Student: The target is a DUF1761-domain-containing protein from Glomeraceae.

Its sequence is: MFFVPHVKLSALFVGAAIEHVAAALIYGPLFGKKWLKAMNKDKHTDKWFPENAETMKYRFIGAFILSTLQSYFTGLLLNLTNAQTNAQAFQLGMFLFLGWTIPDIGVGYIWESRPSTLGYIKALRMFINTVGVSIAMFNWGTK

The starting minibinder is: SPPPTPLQKRVKAAREKLAAILDDPDANPTPDEAEGDFFEVLGLGFEALFDPDLTLETISLLQQAVFKAVEVAEDADDRAN

A model of the two together, with the target as the first chain:
Amino acid sequence: MFFVPHVKLSALFVGAAIEHVAAALIYGPLFGKKWLKAMNKDKHTDKWFPENAETMKYRFIGAFILSTLQSYFTGLLLNLTNAQTNAQAFQLGMFLFLGWTIPDIGVGYIWESRPSTLGYIKALRMFINTVGVSIAMFNWGTK
Amino acid sequence: SPPPTPLQKRVKAAREKLAAILDDPDANPTPDEAEGDFFEVLGLGFEALFDPDLTLETISLLQQAVFKAVEVAEDADDRAN
């Protein structure tokens, strides 16, 4: 049996909010057109995206649950590693980014033939979701 | 303000190189060249793990460099396609 420390509830929503704002900016005004073009290429059609408003609601609910889950584990790791400085929060975020996210993007490119555009956009979003969220949650307080 | 660290100088230089590419209509890096610049920025992120003098300013510059490297790479992909 291993120790599972407490994660402050408000810190979870700080992390989830940052992830949602970053996604809104990146997939909206910053890279939205490039993202849609790359998805069309990946799907070999421009009719892949569902237009049903009800399915969009469930997609946003699902995204919020997943963002909260990622935020919880980031907070858990901040507490388990006893991060005391912004540099230590950066180290945690960068470990997750370079150790897990970058290899996963690489697998998608190598074995799933994903367009490189999808990889770069995902890397940008995930840099924020790992490094940015770790630093923000650290400064907000996770205990 | 304290003087910039060696790593901070290198991250700032990488950001400025990428900004210059974005601002120059005649700079047309290939997808492979843009990929190289992107991985150079990731390498600076890896070095930051071991910098005892790491500051939020250097981290902010690194985030900006990642953003610009992605912009350069996306523009290069668009030109190639």

Tutor: All structures and effects on binding here are computed estimates, untested by experiment.

Student: The binder's loop residue Leu54 rests against target Ala87 and Phe90. If L54V were built, would it bind better than the start, our baseline?

Tutor: Probably not; they are predicted to be about even, so the baseline stays. Valine keeps Ala87 and loses Phe90, suggesting that this particular contact is dispensable.

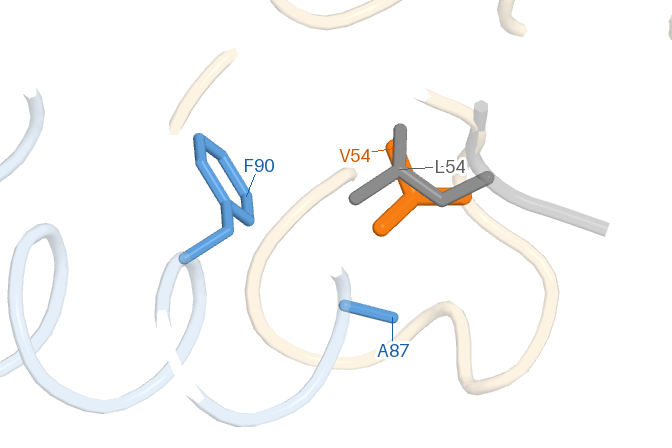
L54V beside target Ala87 and Phe90, with the old side chain gray, the new one orange and target residues blue. Each close-up shows one of several predicted models, with close polar atoms joined by dashes; some don't hold up in repeat predictions, and the text doesn't count them.

Student: Phe38, in the binder's helix 2, lies against target Tyr120. Where does F38I stand relative to the baseline?

Tutor: Far behind in the predictions, with no reliable placement on the target. Isoleucine probably cannot replace the broad aromatic face that meets Tyr120.

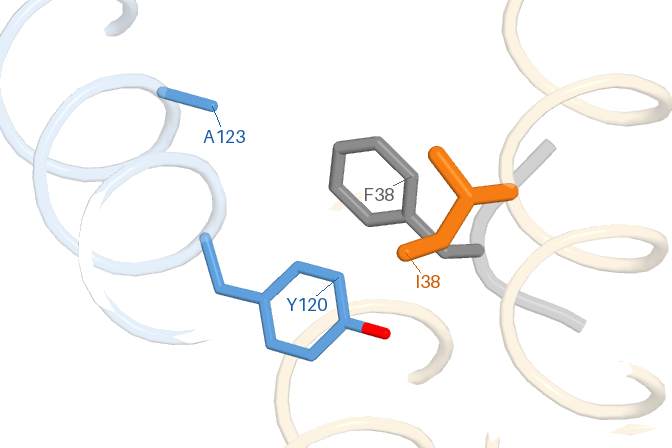
F38I with target Tyr120 and Ala123.

Student: Ala48, also in helix 2, touches target Phe90. Would A48F hurt binding?

Tutor: Yes, it's predicted to hurt. The new ring still meets Phe90, so the contacts don't explain the loss, though the space may suit something smaller.

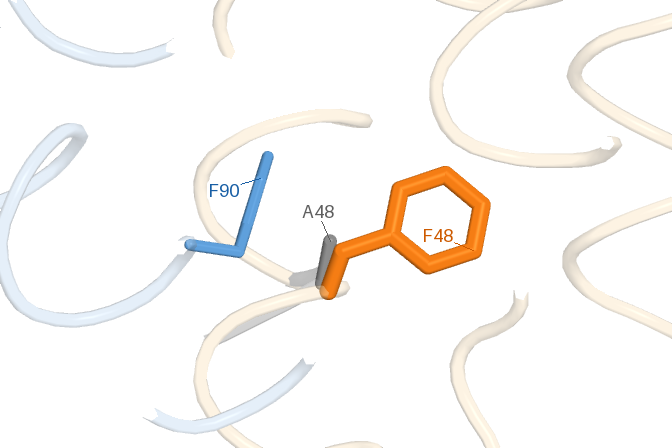
A48F with target Phe90.

Student: Gly45 in helix 2 only grazes target Phe90 and Met94. Would G45R beat the baseline?

Tutor: Probably not; it is expected to fall far short, and its bound position is uncertain. Glycine likely lets the helix approach a hydrophobic surface that has no room for a long, charged side chain.

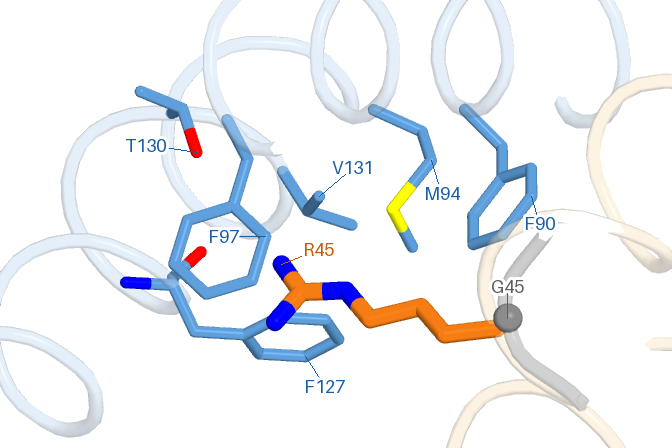
G45R laid onto the earlier design's pose, near target Phe90, Met94, Phe97 and Phe127.

Student: Lys68, in the binder's helix 3, has no lasting contact with the target. How does K68M compare?

Tutor: About level in predicted binding. Methionine finds no steady partner either, and binder Glu71 loses touch with target Phe31 at no apparent cost.

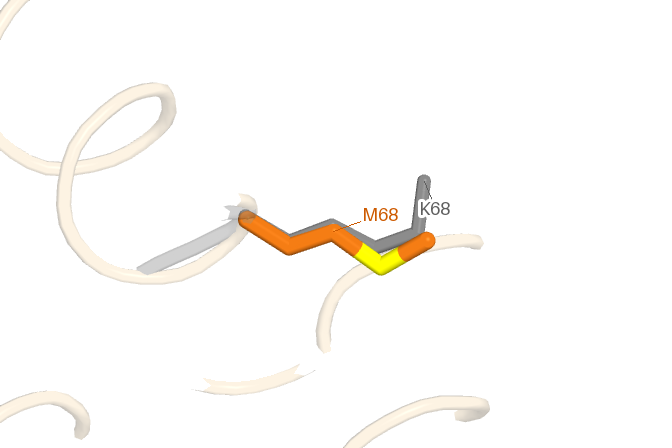
K68M, with no target residue close enough to draw.

Student: Glu74 in helix 3 touches target Phe31, Lys34 and Thr117, hydrogen-bonding to the threonine. Would E74R weaken binding?

Tutor: Yes, the predicted loss is large, and no dependable bound arrangement emerges. Arginine may crowd the site while bringing positive charge close to Lys34.

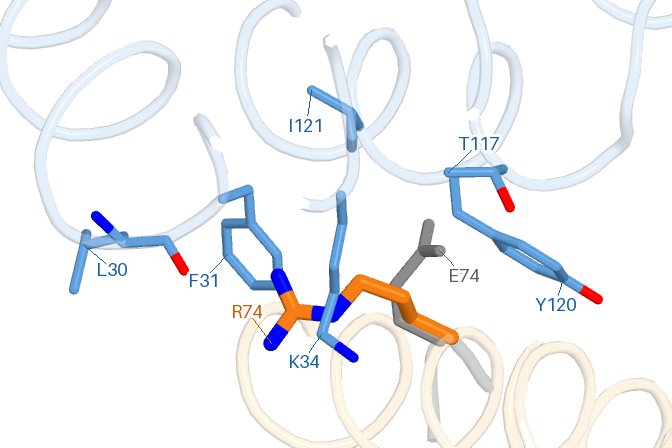
E74R laid onto the earlier design's pose, near target Phe31, Lys34 and Thr117.

Student: Leu49 in helix 2 contacts target Gln91, Met94 and Phe95, with a backbone hydrogen bond to Gln91. Would L49I outdo the baseline?

Tutor: Most likely, yes; it is predicted to bind better and becomes the baseline. Isoleucine keeps the hydrogen bond, Met94 and Phe95, but no longer presses against Gln91. Branching nearer the backbone may fit this patch better, though the contacts alone don't show why.

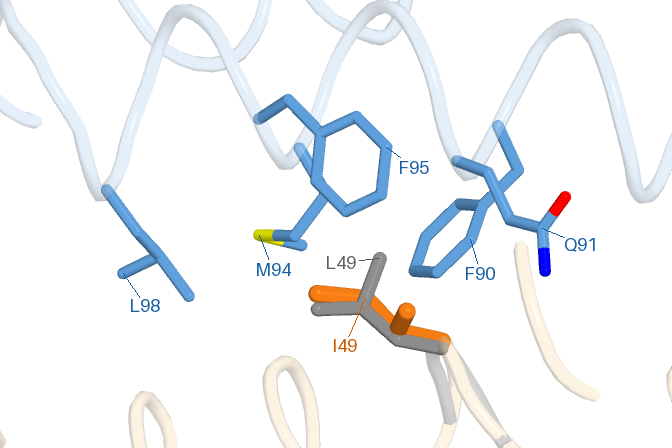
L49I with target Gln91, Met94 and Phe95.

Student: Gln63 in helix 3 leans on target Phe127. Where does adding Q63T leave the design?

Tutor: Ahead, by prediction, so this change is carried forward too. Threonine still meets Phe127. Binder Ala48 and Asp51 gain backbone hydrogen bonds to target Gln91, which binder Leu54 now touches as well. Meanwhile, binder Leu42, Ala48 and Leu56 lose target Phe97, Phe90 and Asn86, respectively. A shorter side chain may let the binder settle differently.

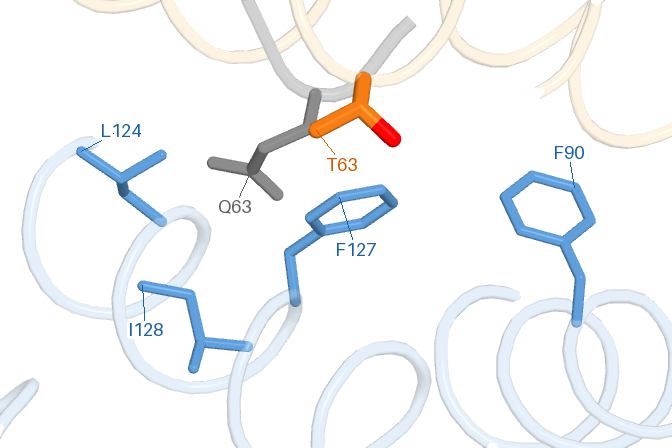
Q63T with target Phe90, Leu124, Phe127 and Ile128.

Student: Glu35 in helix 2 just brushes target Tyr120. Would E35G do any harm?

Tutor: No, likely no real effect, and the baseline stays. Glycine also hardly reaches Tyr120, so this position seems to contribute little.

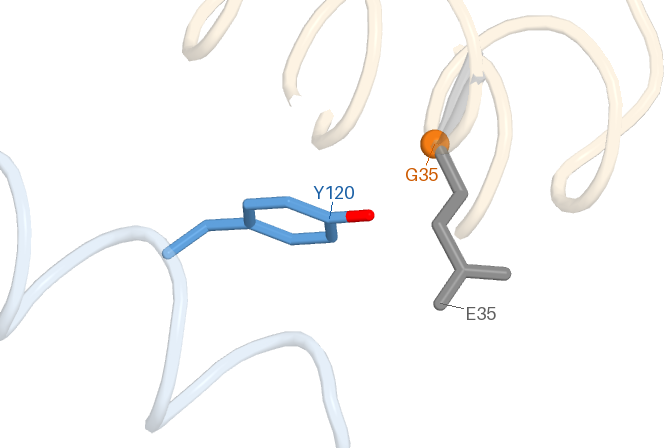
E35G with target Tyr120.

Student: Binder Glu74 now lies against target Phe31, Lys34, Thr117 and Tyr120. If E74L were built, would it beat the baseline?

Tutor: Most likely, yes; predicted binding improves, and E74L joins the baseline. Leucine trades Lys34 for target Ile121 and keeps the rest, while binder Val70 loses Phe31. Together with the arginine result, this suggests a mostly hydrophobic site, despite the nearby lysine.

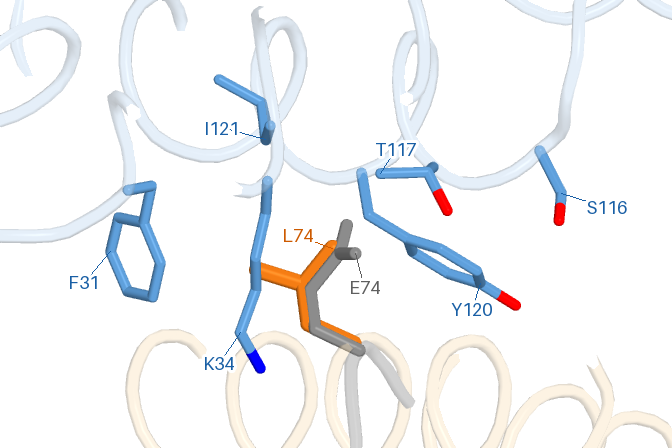
E74L with target Phe31, Lys34, Thr117, Tyr120 and Ile121.

Student: Binder Thr63 touches target Phe127. Where does T63S stand?

Tutor: Level with the baseline in the predictions, so threonine stays. Serine retains Phe127, suggesting that threonine's methyl group adds little.

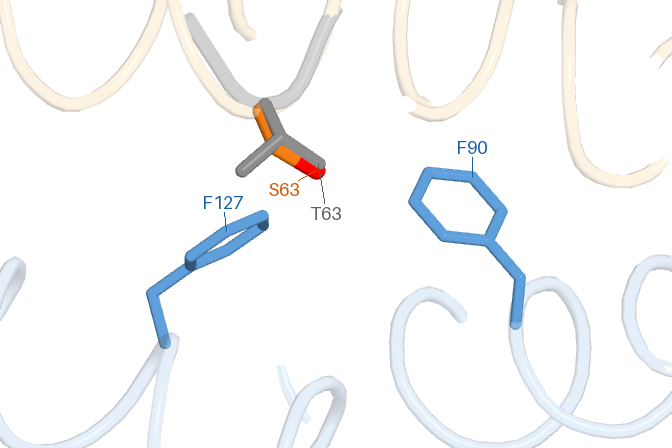
T63S with target Phe90 and Phe127.

Student: Val66 in helix 3 also meets target Phe127. Would V66F hurt?

Tutor: No, little effect is expected, and valine stays. The ring adds target Phe97, Ala123 and Leu124. Binder Asp78 gains a salt bridge to target Lys37, while binder Phe67 loses target Ile128. Touching more of the target need not improve a design.

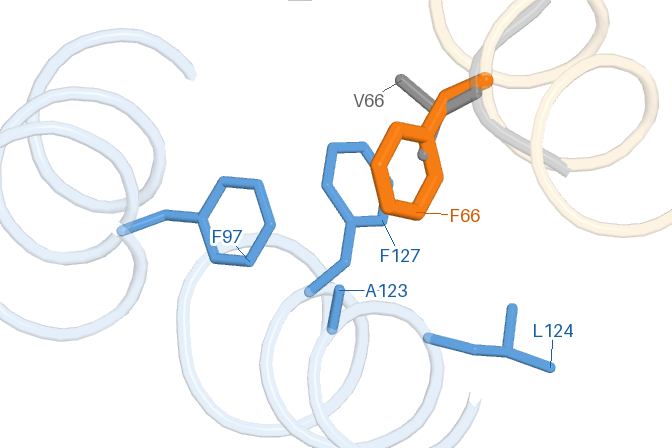
V66F with target Phe97, Ala123, Leu124 and Phe127.

Student: The binder's Leu54 now contacts target Ala87, Phe90 and Gln91. Would L54K improve on the baseline?

Tutor: Probably not; it is predicted to fall short. Lysine keeps those neighbors, but among other shifts, binder Ala48 and Asp51 lose their hydrogen bonds to Gln91. Since valine is tolerated in the starting design, this spot may prefer a nonpolar side chain.

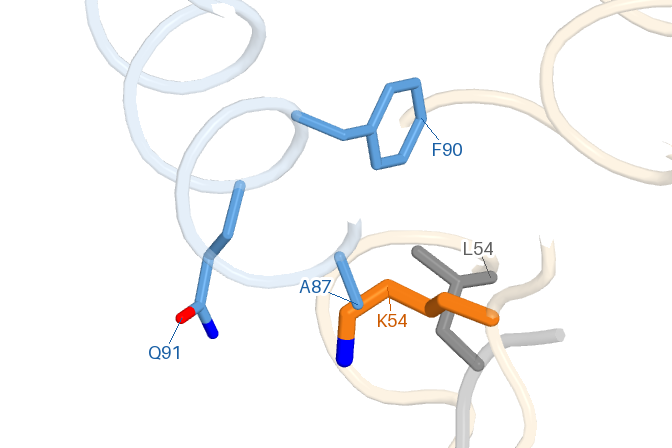
L54K with target Ala87, Phe90 and Gln91.

Student: Phe67 in helix 3 nestles against target Leu124, Phe127 and Ile128. How does F67S compare with the baseline?

Tutor: Behind it in modeled binding. Serine only skims Leu124, probably leaving this hydrophobic patch poorly covered. Contacts shift elsewhere too, with binder Ala48, Asp51 and Leu54 all losing target Gln91.

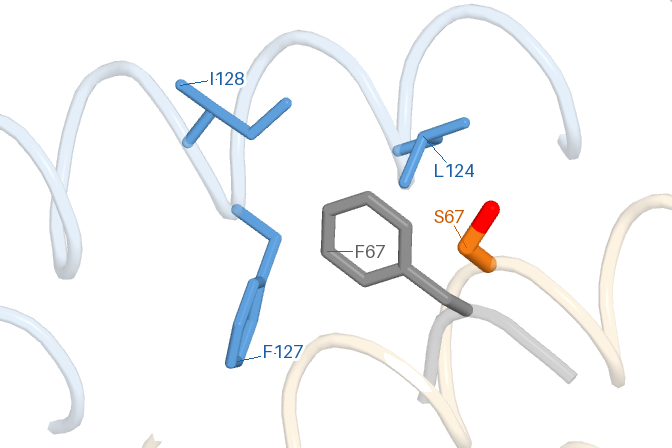
F67S with target Leu124, Phe127 and Ile128.

Student: Binder Phe38 still rests on target Tyr120. Would F38Q weaken binding?

Tutor: Yes, it's predicted to hurt a great deal. Glutamine still reaches Tyr120, so contact alone doesn't explain it. With isoleucine also faring badly, the aromatic ring seems to be what matters.

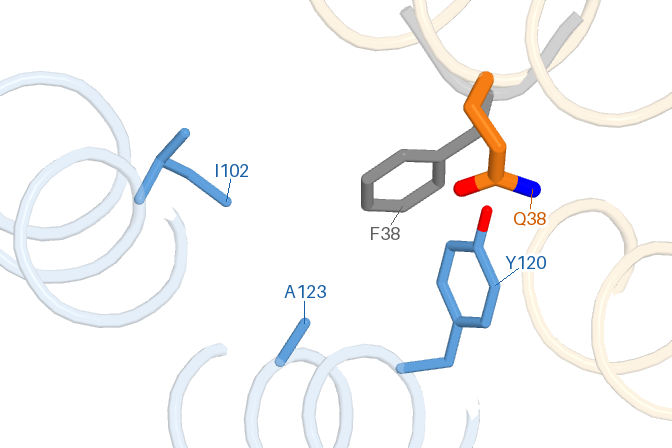
F38Q with target Ile102, Tyr120 and Ala123.

Student: Binder Ile49 sits against target Met94 and Phe95, its backbone hydrogen-bonded to Gln91. Would I49Q beat the baseline?

Tutor: Probably not; weaker binding is expected. Glutamine keeps the bond and Met94 and leans on Gln91, but loses Phe95. A polar amide likely suits this greasy patch less well.

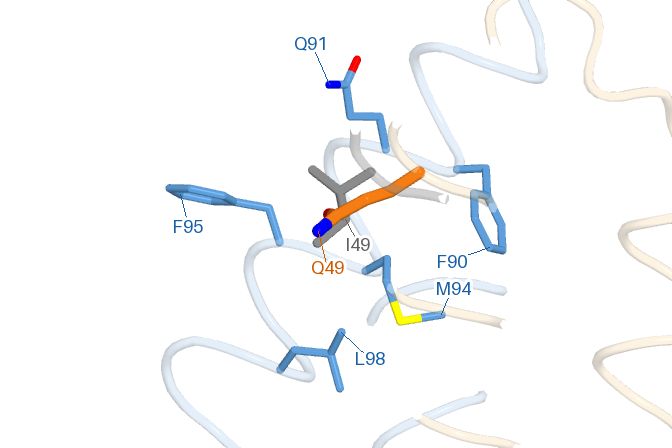
I49Q with target Gln91, Met94 and Phe95.

Student: Returning to binder Thr63, against target Phe127, where does T63A stand?

Tutor: About level, as computed, so the baseline holds. Alanine still touches Phe127, while binder Leu56 and Leu74 pick up target Asn86 and Lys34, respectively. Threonine, serine and alanine all fare alike, which points to small size mattering more than a hydroxyl.

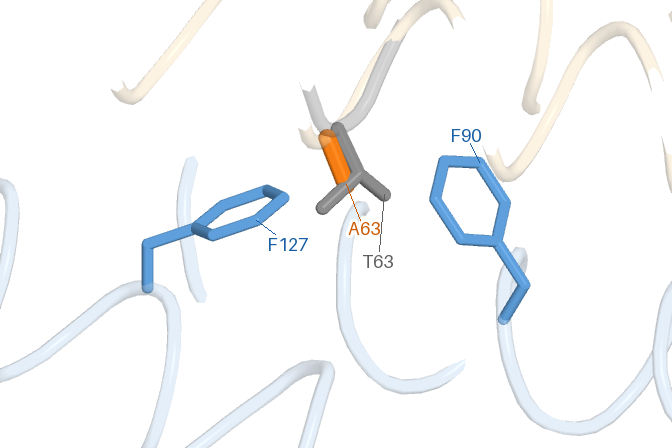
T63A with target Phe90 and Phe127.

Student: Would I49Y hurt, replacing the isoleucine that meets target Met94 and Phe95 and hydrogen-bonds to Gln91?

Tutor: Yes, a loss is predicted. Tyrosine keeps those interactions and also presses on Gln91. However, binder Ala48 and Asp51 lose their bonds to Gln91, and binder Leu42 swaps target Leu98 for Phe97. The bulky ring may nudge helix 2 out of its preferred position.

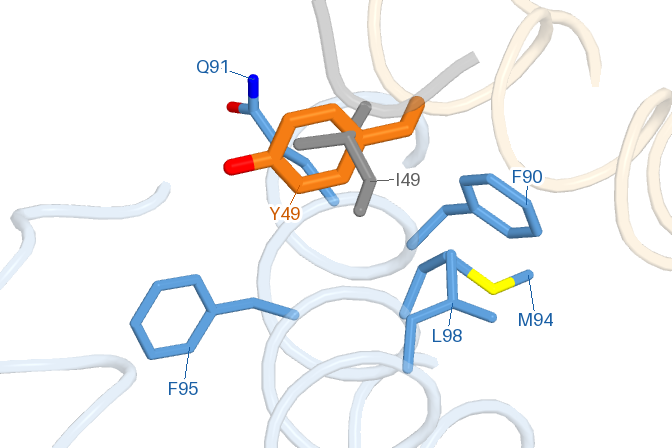
I49Y with target Gln91, Met94, Phe95 and Leu98.

Student: Asp75 in helix 3 forms a salt bridge with target Lys34. Would D75A bind better than the baseline?

Tutor: Probably not; they are predicted to be even, so aspartate stays. Alanine has no steady partner, binder Asp78 stops pressing against Lys34, and binder Leu62 gains target Met94. The lost bridge seems to be worth little, as is common near solvent.

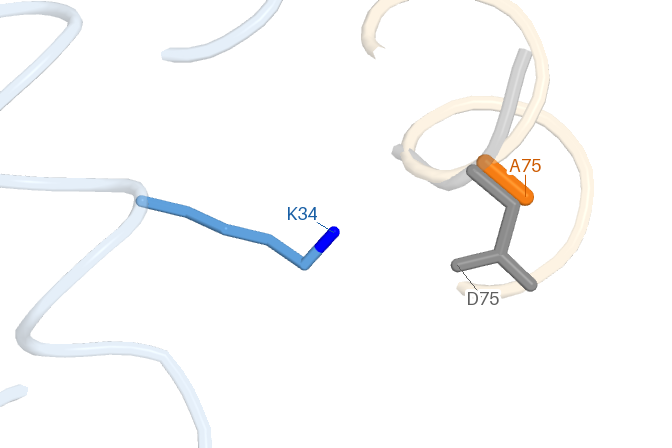
D75A with target Lys34.

Student: Which design comes out best overall?

Tutor: L49I/Q63T/E74L, which is predicted to bind far better than the start and has a confidently modeled interface.

Its sequence is: SPPPTPLQKRVKAAREKLAAILDDPDANPTPDEAEGDFFEVLGLGFEAIFDPDLTLETISLLTQAVFKAVEVALDADDRAN

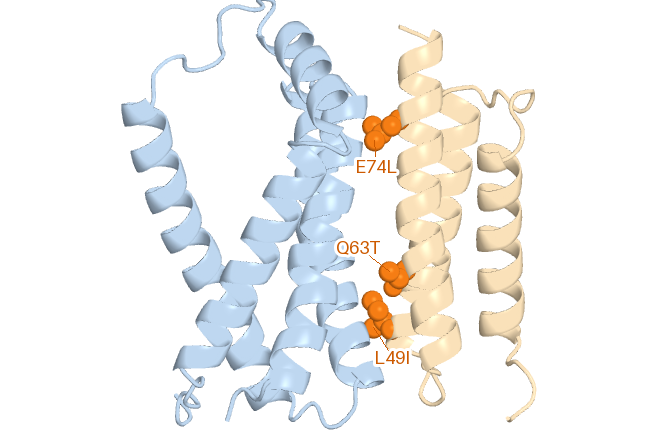
The final complex, with the target pale blue, the binder pale orange and side chains that differ from the start as orange spheres.

Student: So what does this target want from a binder?

Tutor: The predictions favor a closely fitted hydrophobic face across binder helices 2 and 3. That means an aromatic ring at 38 against target Tyr120, and phenylalanine over serine at 67 against target Leu124, Phe127 and Ile128. Isoleucine is preferred at 49 for target Met94 and Phe95, and leucine at 74 for target Phe31, Tyr120 and Ile121.

They also favor small residues in between: glycine at 45, alanine at 48, and threonine, serine or alanine at 63. A nonpolar residue suits loop position 54, and backbone hydrogen bonds to target Gln91 accompany the best design. Binder positions 35, 66, 68 and 75 tolerate the changes tried without benefiting.

The changes they disfavor are positive charge at 45, 54 or 74, bulky rings at 48 or 49, polar replacements at 49 or 67, and loss of the ring at 38.